Interviewer: The target is a thiol:disulfide interchange protein from a Gammaproteobacteria bacterium: MKLTRLLCLLILLLTHASLQAADAPENTLRQGLQQLLPGKAPDSITESPLSGVYEVHYGSDIFYVSRDGRYLLQGDLYDLVQKANLTEAKRAVARKVALATVSDADKIIFKGTKTDHIIDVFTDVDCGYCRKLHQQIADYNELGIEIRYLAFPRTGINTESYYKAVSVWCSKDKQTALTRAKQGVKMPRLSCNNTVAEQFALGNQIGVDGTPTLVLADGTVIPGYKPPQELRQLLDEHFAPDRH

The starting nanobody, numbered sequentially along its chain, is: QVQLQESGGGLVQPGGSLRLSCAASGFNIGLMNVGWFRQAPGKEREFVAASRSSDGSTNYADSVKGRFTISTDNAKNTVYLQMNSLNSGDTAVYYCAAKAIVFSDSYNEEAFHYWGQGTQVTVSS

Folding the sequences together gives this model.
């Protein structure tokens, strides 16, 4: 038996195994994902800084799965050297992209003579803390905070809060209509071509689960009410260029 | 492949009780937040109850608090709704719904990804 023929067969077997071994961990991982998300494909699957752990994206939702698809890890990945929340930074970028689909013309904007910060606010006209925030709208604006309202009727589509939001967004003077609705004034029932349902769906898509919810210019979310002075200080600190 | 199948609906007198079941196939309910919705004739579908698999917490619509109980049996891959002290306002088609635990805790129907076909509950005097 010739040694050269045996060596050639071994080399052929090794080359076939190498080609088959190059199959993507993505296929094995996707099989594991079927137990979690049957019938839904991720937007992306990429390696994380943790060897053997993959980052999975569904819109602004991010979680981690082992290469074999066996283990799920939900939470945030911090870089302890850079002192950075890597997961939240990516969530914020995804939220910013999603929010860009709503034009400024479809928001109800309250601003003063000077704008230092712009905030999107998901609001429900029937929410007590949303009403409190709005009672102070001039104070936010005097502090250079521009408030851009998006509709988020917490009770969902085709509810009383939803119809109030539609009536406000369909008004000729939306600022006055919103202010009166938040004061509990009975509003005429209006309808038009509007984006209230789309704004509500967007809020759900980016993880809004209560009102008010504040979204900063970089896509960072602040859940709940913040008084004007406290919010101004938070914004100045968050966007300070000499902070790392 | 993914299926939620409700059962246990029927006709009941006011003050009576029913237990709805929702059998899941094609996914593991232990990895889901699960819920019940209902739609009365001529009305929009509304939230009834939800259970979060990660910590077992529950949430109920105000109209059913204290009367309805959501529960799960992971071994049977089944969601239940125990409905007590039924009244005519509870007459509706009841839907089972699910979403993966990795998504937000919103209980709006737009947040749920998988739906059953519904089961009729009728409360008649």
């Amino acid at each position: 038996m010739k040694l050269t023929r045996l060596l050639c067969l071994l080399i052929l077997l090794l080359t076939h195994a190498s080609l088959q071994a190059a199959d993507a961990p993505e296929n094995t991982l996707r099989q594991g994902l079927q137990q979690l998300l049957p019938g839904k494909a991720p937007d992306s699957i990429t390696e994380s800084p943790l060897s053997g752990v993959y980052e999975v994206h569904y819109g602004s939702d991010i979680f981690y799965v082992s290469r074999d698809g066996r283990y799920l890890l939900q939470g945030d990945l911090y870089d302890l050297v850079q002192k950075a929340n890597l997961t939240e930074a990516k969530r914020a970028v995804a939220r910013k992209v999603a929010l860009a689909t709503v034009s400024d013309a479809d928001k109800i904007i309250f601003k003063g003579t000077k704008t230092d910060h712009i905030i999107d606010v998901f609001t429900d006209v029937d929410c007590g803390y949303c009403r409190k925030l709005h009672q102070q709208i001039a104070d936010y604006n005097e502090l250079g905070i521009e408030i851009r309202y998006l509709a988020f009727p917490r009770t969902g589509i085709n509810t009383e809060s939803y119809y109030k939001a539609v009536s406000v967004w369909c008004s000729k003077d939306k600022q006055t209509a919103l202010t009166r609705a938040k004061q509990g004034v009975k509003m005429p029932r209006l309808s038009c071509n509007n984006t209230v349902a789309e704004q509500f769906a967007l809020g759900n898509q980016i993880g809004v689960d209560g009102t008010p919810t504040l979204v900063l210019a970089d896509g960072t979310v602040i859940p709940g009410y913040k008084p004007p002075q406290e919010l101004r200080q938070l914004l100045d600190e968050h966007f300070a260029p000499d902070r790392h | 492949q993914v299926q939620l199948q409700e059962s246990g609906g029927g006709l009941v007198q006011p003050g009576g009780s029913l237990r709805l079941s929702c059998a899941a196939s094609g996914f593991n309910i232990g990895l889901m937040n699960v819920g019940w919705f209902r739609q009365a004739p001529g009305k929009e579908r509304e939230f009834v109850a939800a259970s979060r698999s990660s910590d077992g917490s529950t949430n109920y619509a105000d109209s059913v608090k204290g009367r309805f109980t959501i529960s799960t049996d992971n071994a049977k891959n089944t969601v239940y709704l125990q409905m007590n002290s039924l009244n005519s306002g509870d007459t509706a088609v009841y839907y089972c719904a699910a979403k993966a635990i990795v998504f937000s805790d919103s209980y709006n129907e737009e947040a749920f990804h998988y739906w059953g076909q519904g089961t009729q509950v009728t409360v008649s005097s």

Designer: All structures and outcomes here are computed rather than measured, with changes in binding reflecting how a structure prediction model judges each variant's interface.

Interviewer: What happens with isoleucine in place of Phe27, in the nanobody's CDR1?

Designer: The modelled interface is essentially unchanged. Isoleucine rests against the target's Pro38 just as phenylalanine does, so that contact apparently needs no aromatic ring. The starting sequence remains the working design.

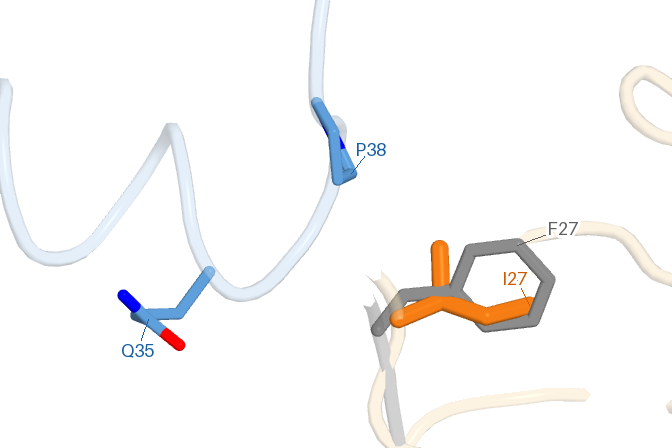
Isoleucine in place of Phe27 near the target's Gln35 and Pro38, with the old side chain gray, the new one orange and target residues blue. Throughout, dashed lines are the polar contacts of just the one model drawn; the discussion ignores those that don't recur across predictions.

Interviewer: How about methionine in place of Gly26 in CDR1, with threonine in place of Ile101 and asparagine in place of His113 in CDR3?

Designer: The modelled interface deteriorates sharply, and the variant has no reliable placement on the target. Originally, Gly26 grazes the target's Pro38, Ile101 lies against its Leu72, and His113 meets its Lys40. A smaller, more polar threonine may cover Leu72 poorly, but any of these replacements could be responsible.

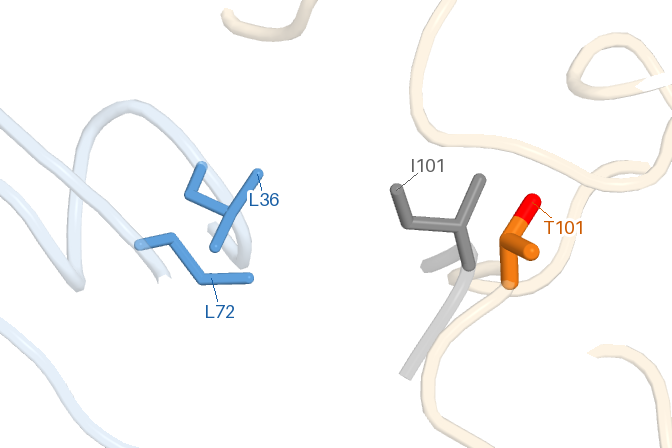
Threonine in place of Ile101, with the target's Leu36 and Leu72.

Interviewer: And glutamate in place of Ser104, in CDR3?

Designer: The modelled interface deteriorates. Serine only brushes the target's Asn204 and Gly207, and the glutamate variant's pose is uncertain. A longer, negative side chain might be unwelcome near the target's Asp61, though that is an inference.

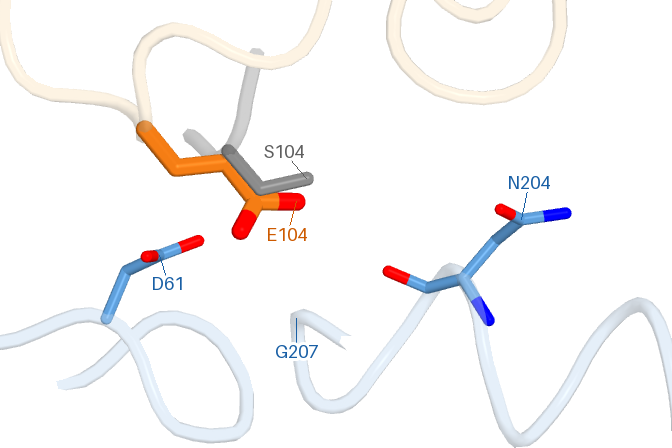
Glutamate in place of Ser104, with the target's Asp61, Asn204 and Gly207.

Interviewer: What does tyrosine in place of Phe27 do?

Designer: It makes the modelled interface deteriorate, leaving no dependable pose. Phenylalanine and isoleucine both offer the target's Pro38 a purely nonpolar surface. Tyrosine's added hydroxyl may lack room or a hydrogen-bonding partner there.

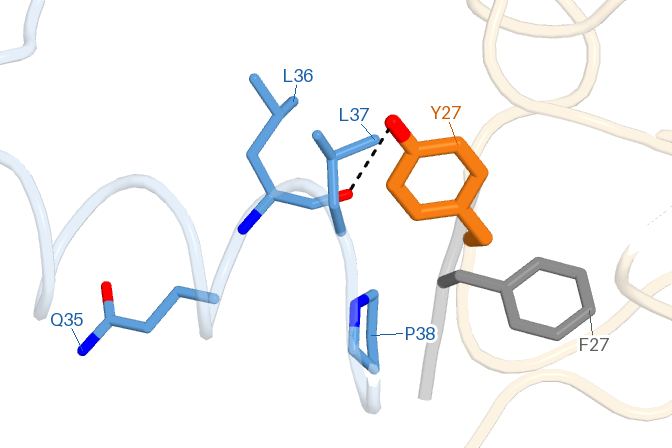
Tyrosine in place of Phe27, with the target's Gln35, Leu36, Leu37 and Pro38.

Interviewer: Suppose CDR3 has phenylalanine in place of Ala100, leucine in place of Phe103 and tyrosine in place of Asn108.

Designer: Again the modelled interface deteriorates, and the new contacts are uncertain. In the working design, Ala100 nestles against the target's Leu36 and Leu37, and Phe103 meets its Leu37, Tyr58 and Asp61. Asn108 touches the target's Phe200 and hydrogen-bonds to its Asn204. Rings at 100 and 108 could crowd these sites, but the effects cannot be separated.

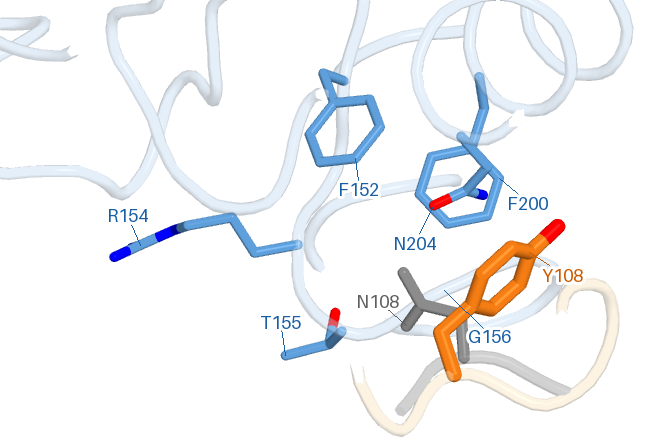
Tyrosine in place of Asn108, laid onto the earlier design's pose, with target residues including Phe200 and Asn204.

Interviewer: What about isoleucine in place of Phe103?

Designer: The modelled interface improves. Isoleucine keeps the contact with the target's Tyr58 while giving up those with Leu37 and Asp61. Next door, the backbone of the nanobody's Ser104 gains a hydrogen bond to Asp61, so the smaller side chain may let the loop settle better. This becomes the working design.

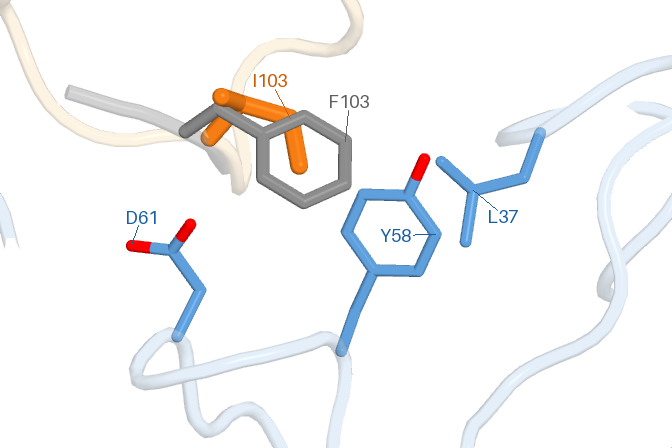
Isoleucine in place of Phe103, with the target's Leu37, Tyr58 and Asp61.

Interviewer: How does tyrosine in place of Ala100 fare?

Designer: The modelled interface deteriorates badly, with no trustworthy pose. Alanine's methyl group sits against the target's Leu36 and Leu37, in a space probably too tight for a ring.

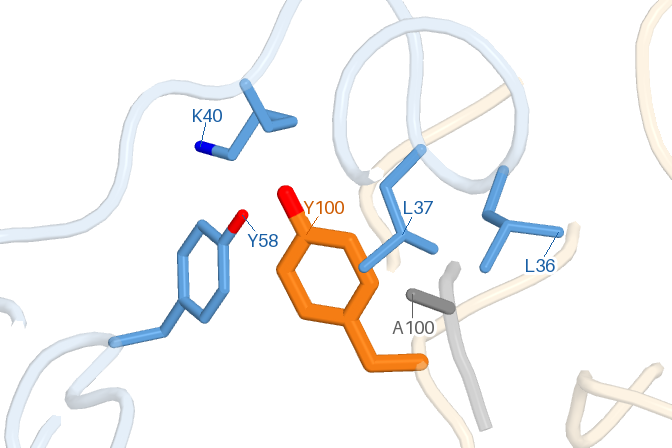
Tyrosine in place of Ala100, with the target's Leu36, Leu37, Lys40 and Tyr58.

Interviewer: And serine in place of Ala100?

Designer: With serine, the modelled interface improves. Alanine's nonpolar contacts give way to a hydrogen bond with the backbone of the target's Leu36. The nanobody's Val102 also gains contact with Leu37, and its Tyr114 with Lys40. Even a leucine-rich patch has polar backbone atoms, and serine seems small enough to reach them without crowding. Ser100 joins Ile103 in the working design.

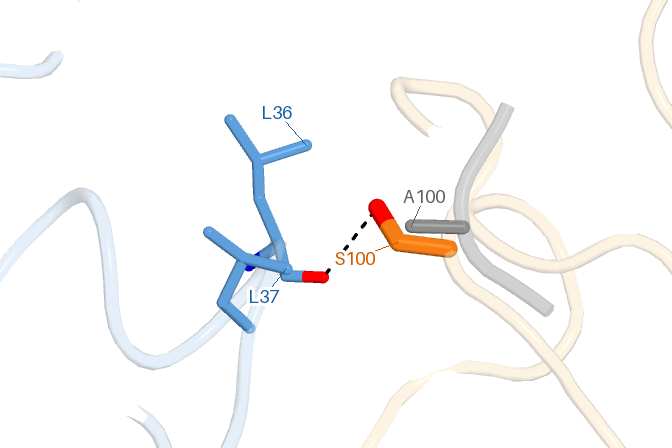
Serine in place of Ala100, with the target's Leu36 and Leu37.

Interviewer: What comes of serine in place of Leu31 in CDR1, plus tyrosine in place of Glu110 and phenylalanine in place of Tyr114 in CDR3?

Designer: A large deterioration of the modelled interface, which no longer has a credible pose. Glu110 has no stable contact in the working design, but Leu31 covers the target's Gln35 and Leu36. Tyr114 lies against the target's Pro38 and Lys40 and hydrogen-bonds to the Pro38 backbone. Losing leucine's bulk or tyrosine's hydroxyl could matter, though neither is isolated here.

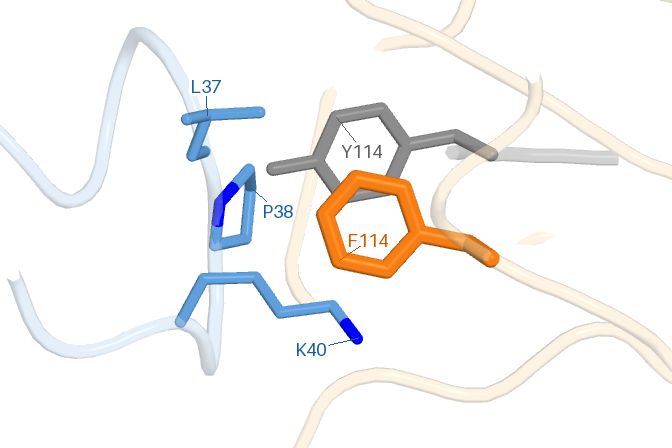
Phenylalanine in place of Tyr114, with the target's Leu37, Pro38 and Lys40.

Interviewer: What about lysine in place of Ala111, in CDR3?

Designer: The modelled interface holds about level. Alanine makes no lasting contact, whereas lysine reaches far enough to hydrogen-bond to the backbone of the target's Asn204, which the nanobody's Glu110 now touches too. These additions bring no clear predicted benefit, so the working design keeps alanine.

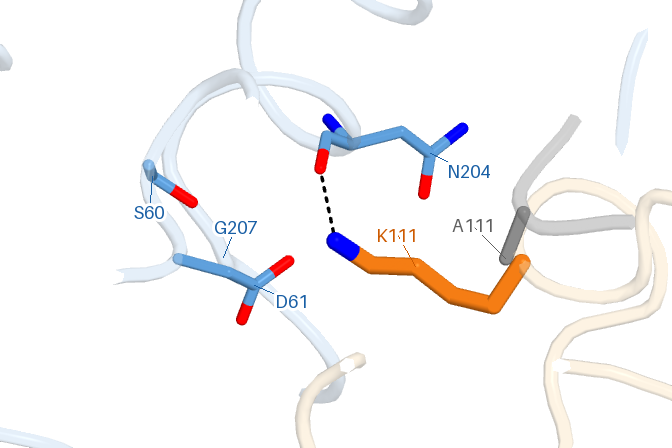
Lysine in place of Ala111, with the target's Ser60, Asp61, Asn204 and Gly207.

Interviewer: Take arginine in place of Leu31, tyrosine in place of His113 and phenylalanine in place of Tyr114.

Designer: The modelled interface deteriorates steeply, and the pose is unresolved. Arginine brings charge where leucine meets the target's Gln35 and Leu36, tyrosine enlarges the ring beside its Lys40, and phenylalanine lacks the hydroxyl that can bond to its Pro38 backbone. Both variants replacing Leu31 and Tyr114 together fare poorly, which casts suspicion on that pair without singling out either.

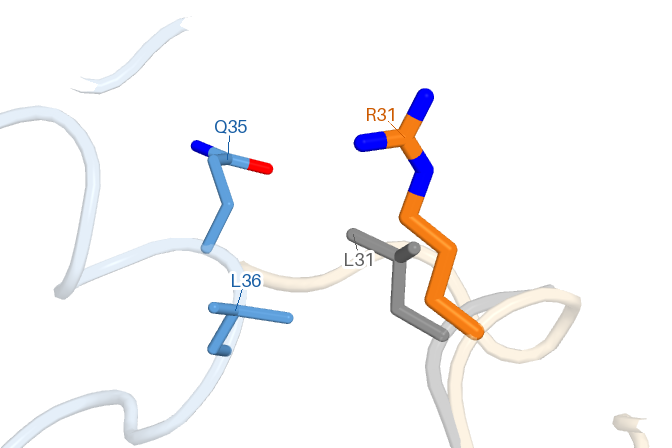
Arginine in place of Leu31, laid onto the earlier design's pose, with the target's Gln35 and Leu36.

Interviewer: And lysine in place of Ser100?

Designer: That variant's modelled interface deteriorates severely, and its placement is unreliable. Serine bonds to the backbone of the target's Leu36 at close range. Lysine can donate hydrogen bonds too, but it is long and charged. Taken with the ring-bearing variants, this suggests that position 100 has room only for something small.

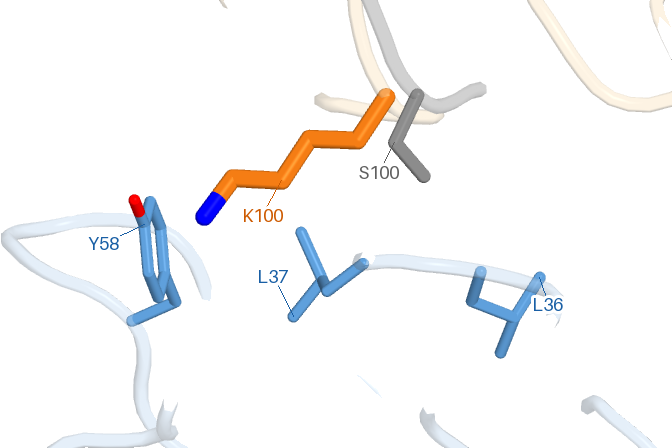
Lysine in place of Ser100, laid onto the earlier design's pose, with the target's Leu36, Leu37 and Tyr58.

Interviewer: What is the effect of asparagine in place of Ser106, in CDR3?

Designer: The modelled interface stays much the same. Ser106 hydrogen-bonds to the target's Asn204 in the starting design but has no persistent contact in the working design. Asparagine merely skims Asn204 and Gly207, so there seems little to gain or lose. Serine stays.

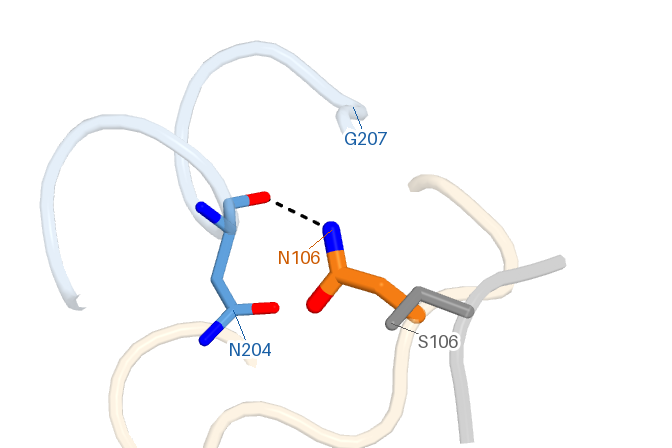
Asparagine in place of Ser106, with the target's Asn204 and Gly207.

Interviewer: How about glycine in place of Ile101?

Designer: The modelled interface deteriorates greatly, leaving no convincing pose. Isoleucine's side chain leans on the target's Leu72 while its backbone hydrogen-bonds to Gln74. Glycine removes that hydrophobic cover and probably loosens the backbone as well. This fits the poor result of the variant containing threonine here.

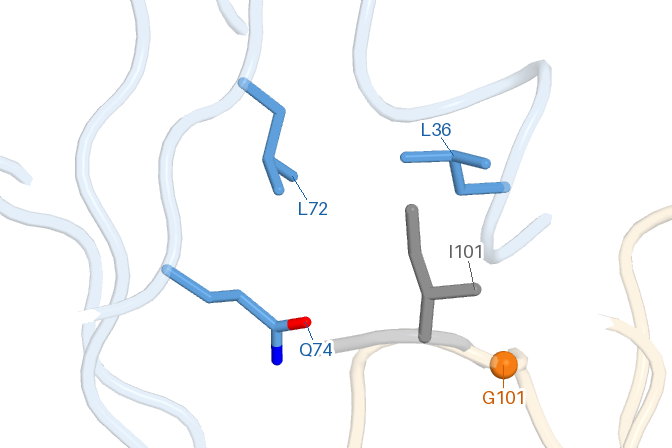
Glycine in place of Ile101, with the target's Leu36, Leu72 and Gln74.

Interviewer: What happens with leucine in place of Ile103, lysine in place of Ala111 and tyrosine in place of His113?

Designer: The modelled interface improves, and all three enter the working design. Leucine trades isoleucine's contact with the target's Tyr58 for Leu37 and Asp61. Where alanine has no regular partner, Lys111 forms a salt bridge with the target's Asp61, lies along its Gln205 and hydrogen-bonds to that residue's backbone. Tyr113 keeps histidine's contact with Lys40 and adds Leu37. Elsewhere in the nanobody, Ser100 gains contact with Leu37, while Tyr114 loses Lys40.

Interviewer: Can any one replacement take the credit?

Designer: No. Lys111 alone makes little difference and forms no salt bridge, so its new neighbours may help position it. Leu103 and Tyr113 each appear earlier in unfavorable combinations, a reminder that a poor variant can contain usable replacements.

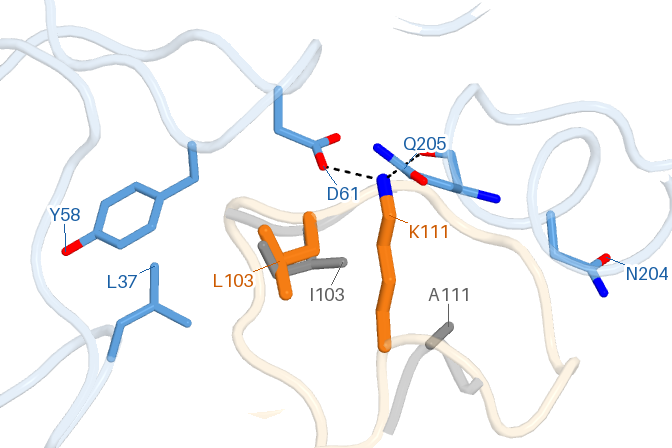
Leucine in place of Ile103 and lysine in place of Ala111, with the target's Leu37, Tyr58, Asp61, Asn204 and Gln205.

Interviewer: What about alanine in place of Leu103, serine in place of Glu110 and aspartate in place of Tyr114?

Designer: Here the modelled interface deteriorates drastically. Alanine loses the target's Leu37 and scarcely reaches Asp61, while serine keeps glutamate's contact with Asn204 but not Gln205. Aspartate gives up tyrosine's hold on Pro38 for a salt bridge with Lys40. The nanobody's Ser100 and Val102 also lose Leu37, and its Lys111 loses the salt bridge to Asp61.

Some contacts are gained: Ile101 meets the target's Leu36, and Tyr113 touches Tyr58 and hydrogen-bonds to Asp61. They apparently cannot offset the losses, though no single replacement can be blamed.

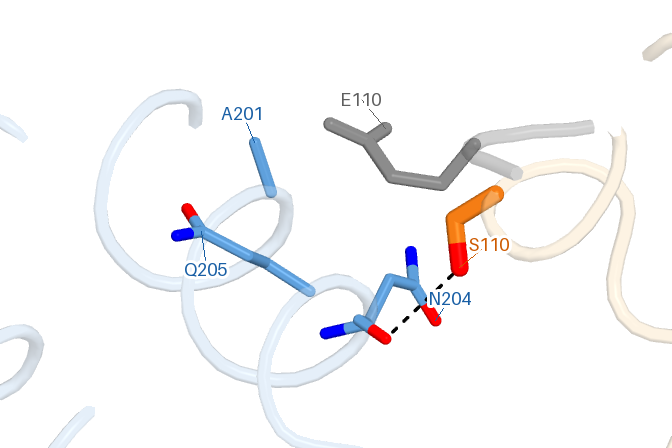
Serine in place of Glu110, with the target's Ala201, Asn204 and Gln205.

Interviewer: And leucine in place of Val34 in CDR1, with aspartate in place of Asn108 and leucine in place of Lys111?

Designer: The modelled interface deteriorates. Neither residue at 34 engages the target consistently. Aspartate still touches the target's Asn204 but loses asparagine's hydrogen bond, perhaps because its side chain cannot donate one. Leu111 keeps none of lysine's contacts with Asp61 and Gln205, and the nanobody's framework Glu44 loses a hydrogen bond to the target's Asn158. These polar losses plausibly explain the decline, though their shares are unknown, and the working design stands.

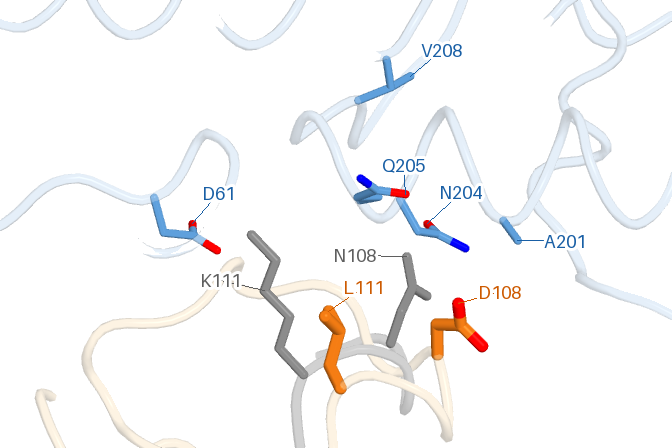
Leucine in place of Lys111 and aspartate in place of Asn108, with the target's Asp61, Ala201, Asn204, Gln205 and Val208.

Interviewer: Which design is best overall?

Designer: The working design with Ser100, Leu103, Lys111 and Tyr113. Its modelled interface improves greatly on the start, although the prediction is only moderately confident.

Its sequence is: QVQLQESGGGLVQPGGSLRLSCAASGFNIGLMNVGWFRQAPGKEREFVAASRSSDGSTNYADSVKGRFTISTDNAKNTVYLQMNSLNSGDTAVYYCAAKSIVLSDSYNEEKFYYWGQGTQVTVSS

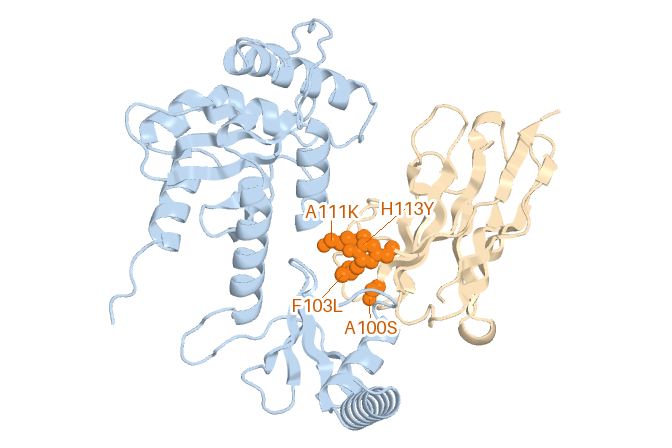
The whole final complex, with the target pale blue, the nanobody pale orange and side chains that differ from the start as orange spheres.

Interviewer: So what does this target want from a binder?

Designer: The predictions favor a CDR3 that covers the hydrophobic patch formed by the target's Leu36, Leu37, Phe63 and Leu72. That means a small residue at 100, preferably serine for its bond to the target's backbone, followed by aliphatic side chains: Ile101, Val102, and leucine or isoleucine at 103.

Around that core, they favor the nanobody's Ser104 backbone and Lys111 engaging the target's Asp61, with Asn108 hydrogen-bonding to Asn204 and Glu110 against Asn204 and Gln205. Tyr113 suits the target's Leu37 and Lys40, Tyr114 its Pro38, and Leu31 its Gln35 and Leu36. The support for these side chains comes from contacts and combined replacements, so it is less direct. In the framework, Val2 meets the target's Pro38 and Glu44 its Asn158.

The predictions disfavor large side chains at 100, glycine at 101, glutamate at 104 and tyrosine at 27, where phenylalanine or isoleucine serves. They also argue against giving up hydrophobic cover or established hydrogen bonds, even when a new salt bridge forms in exchange.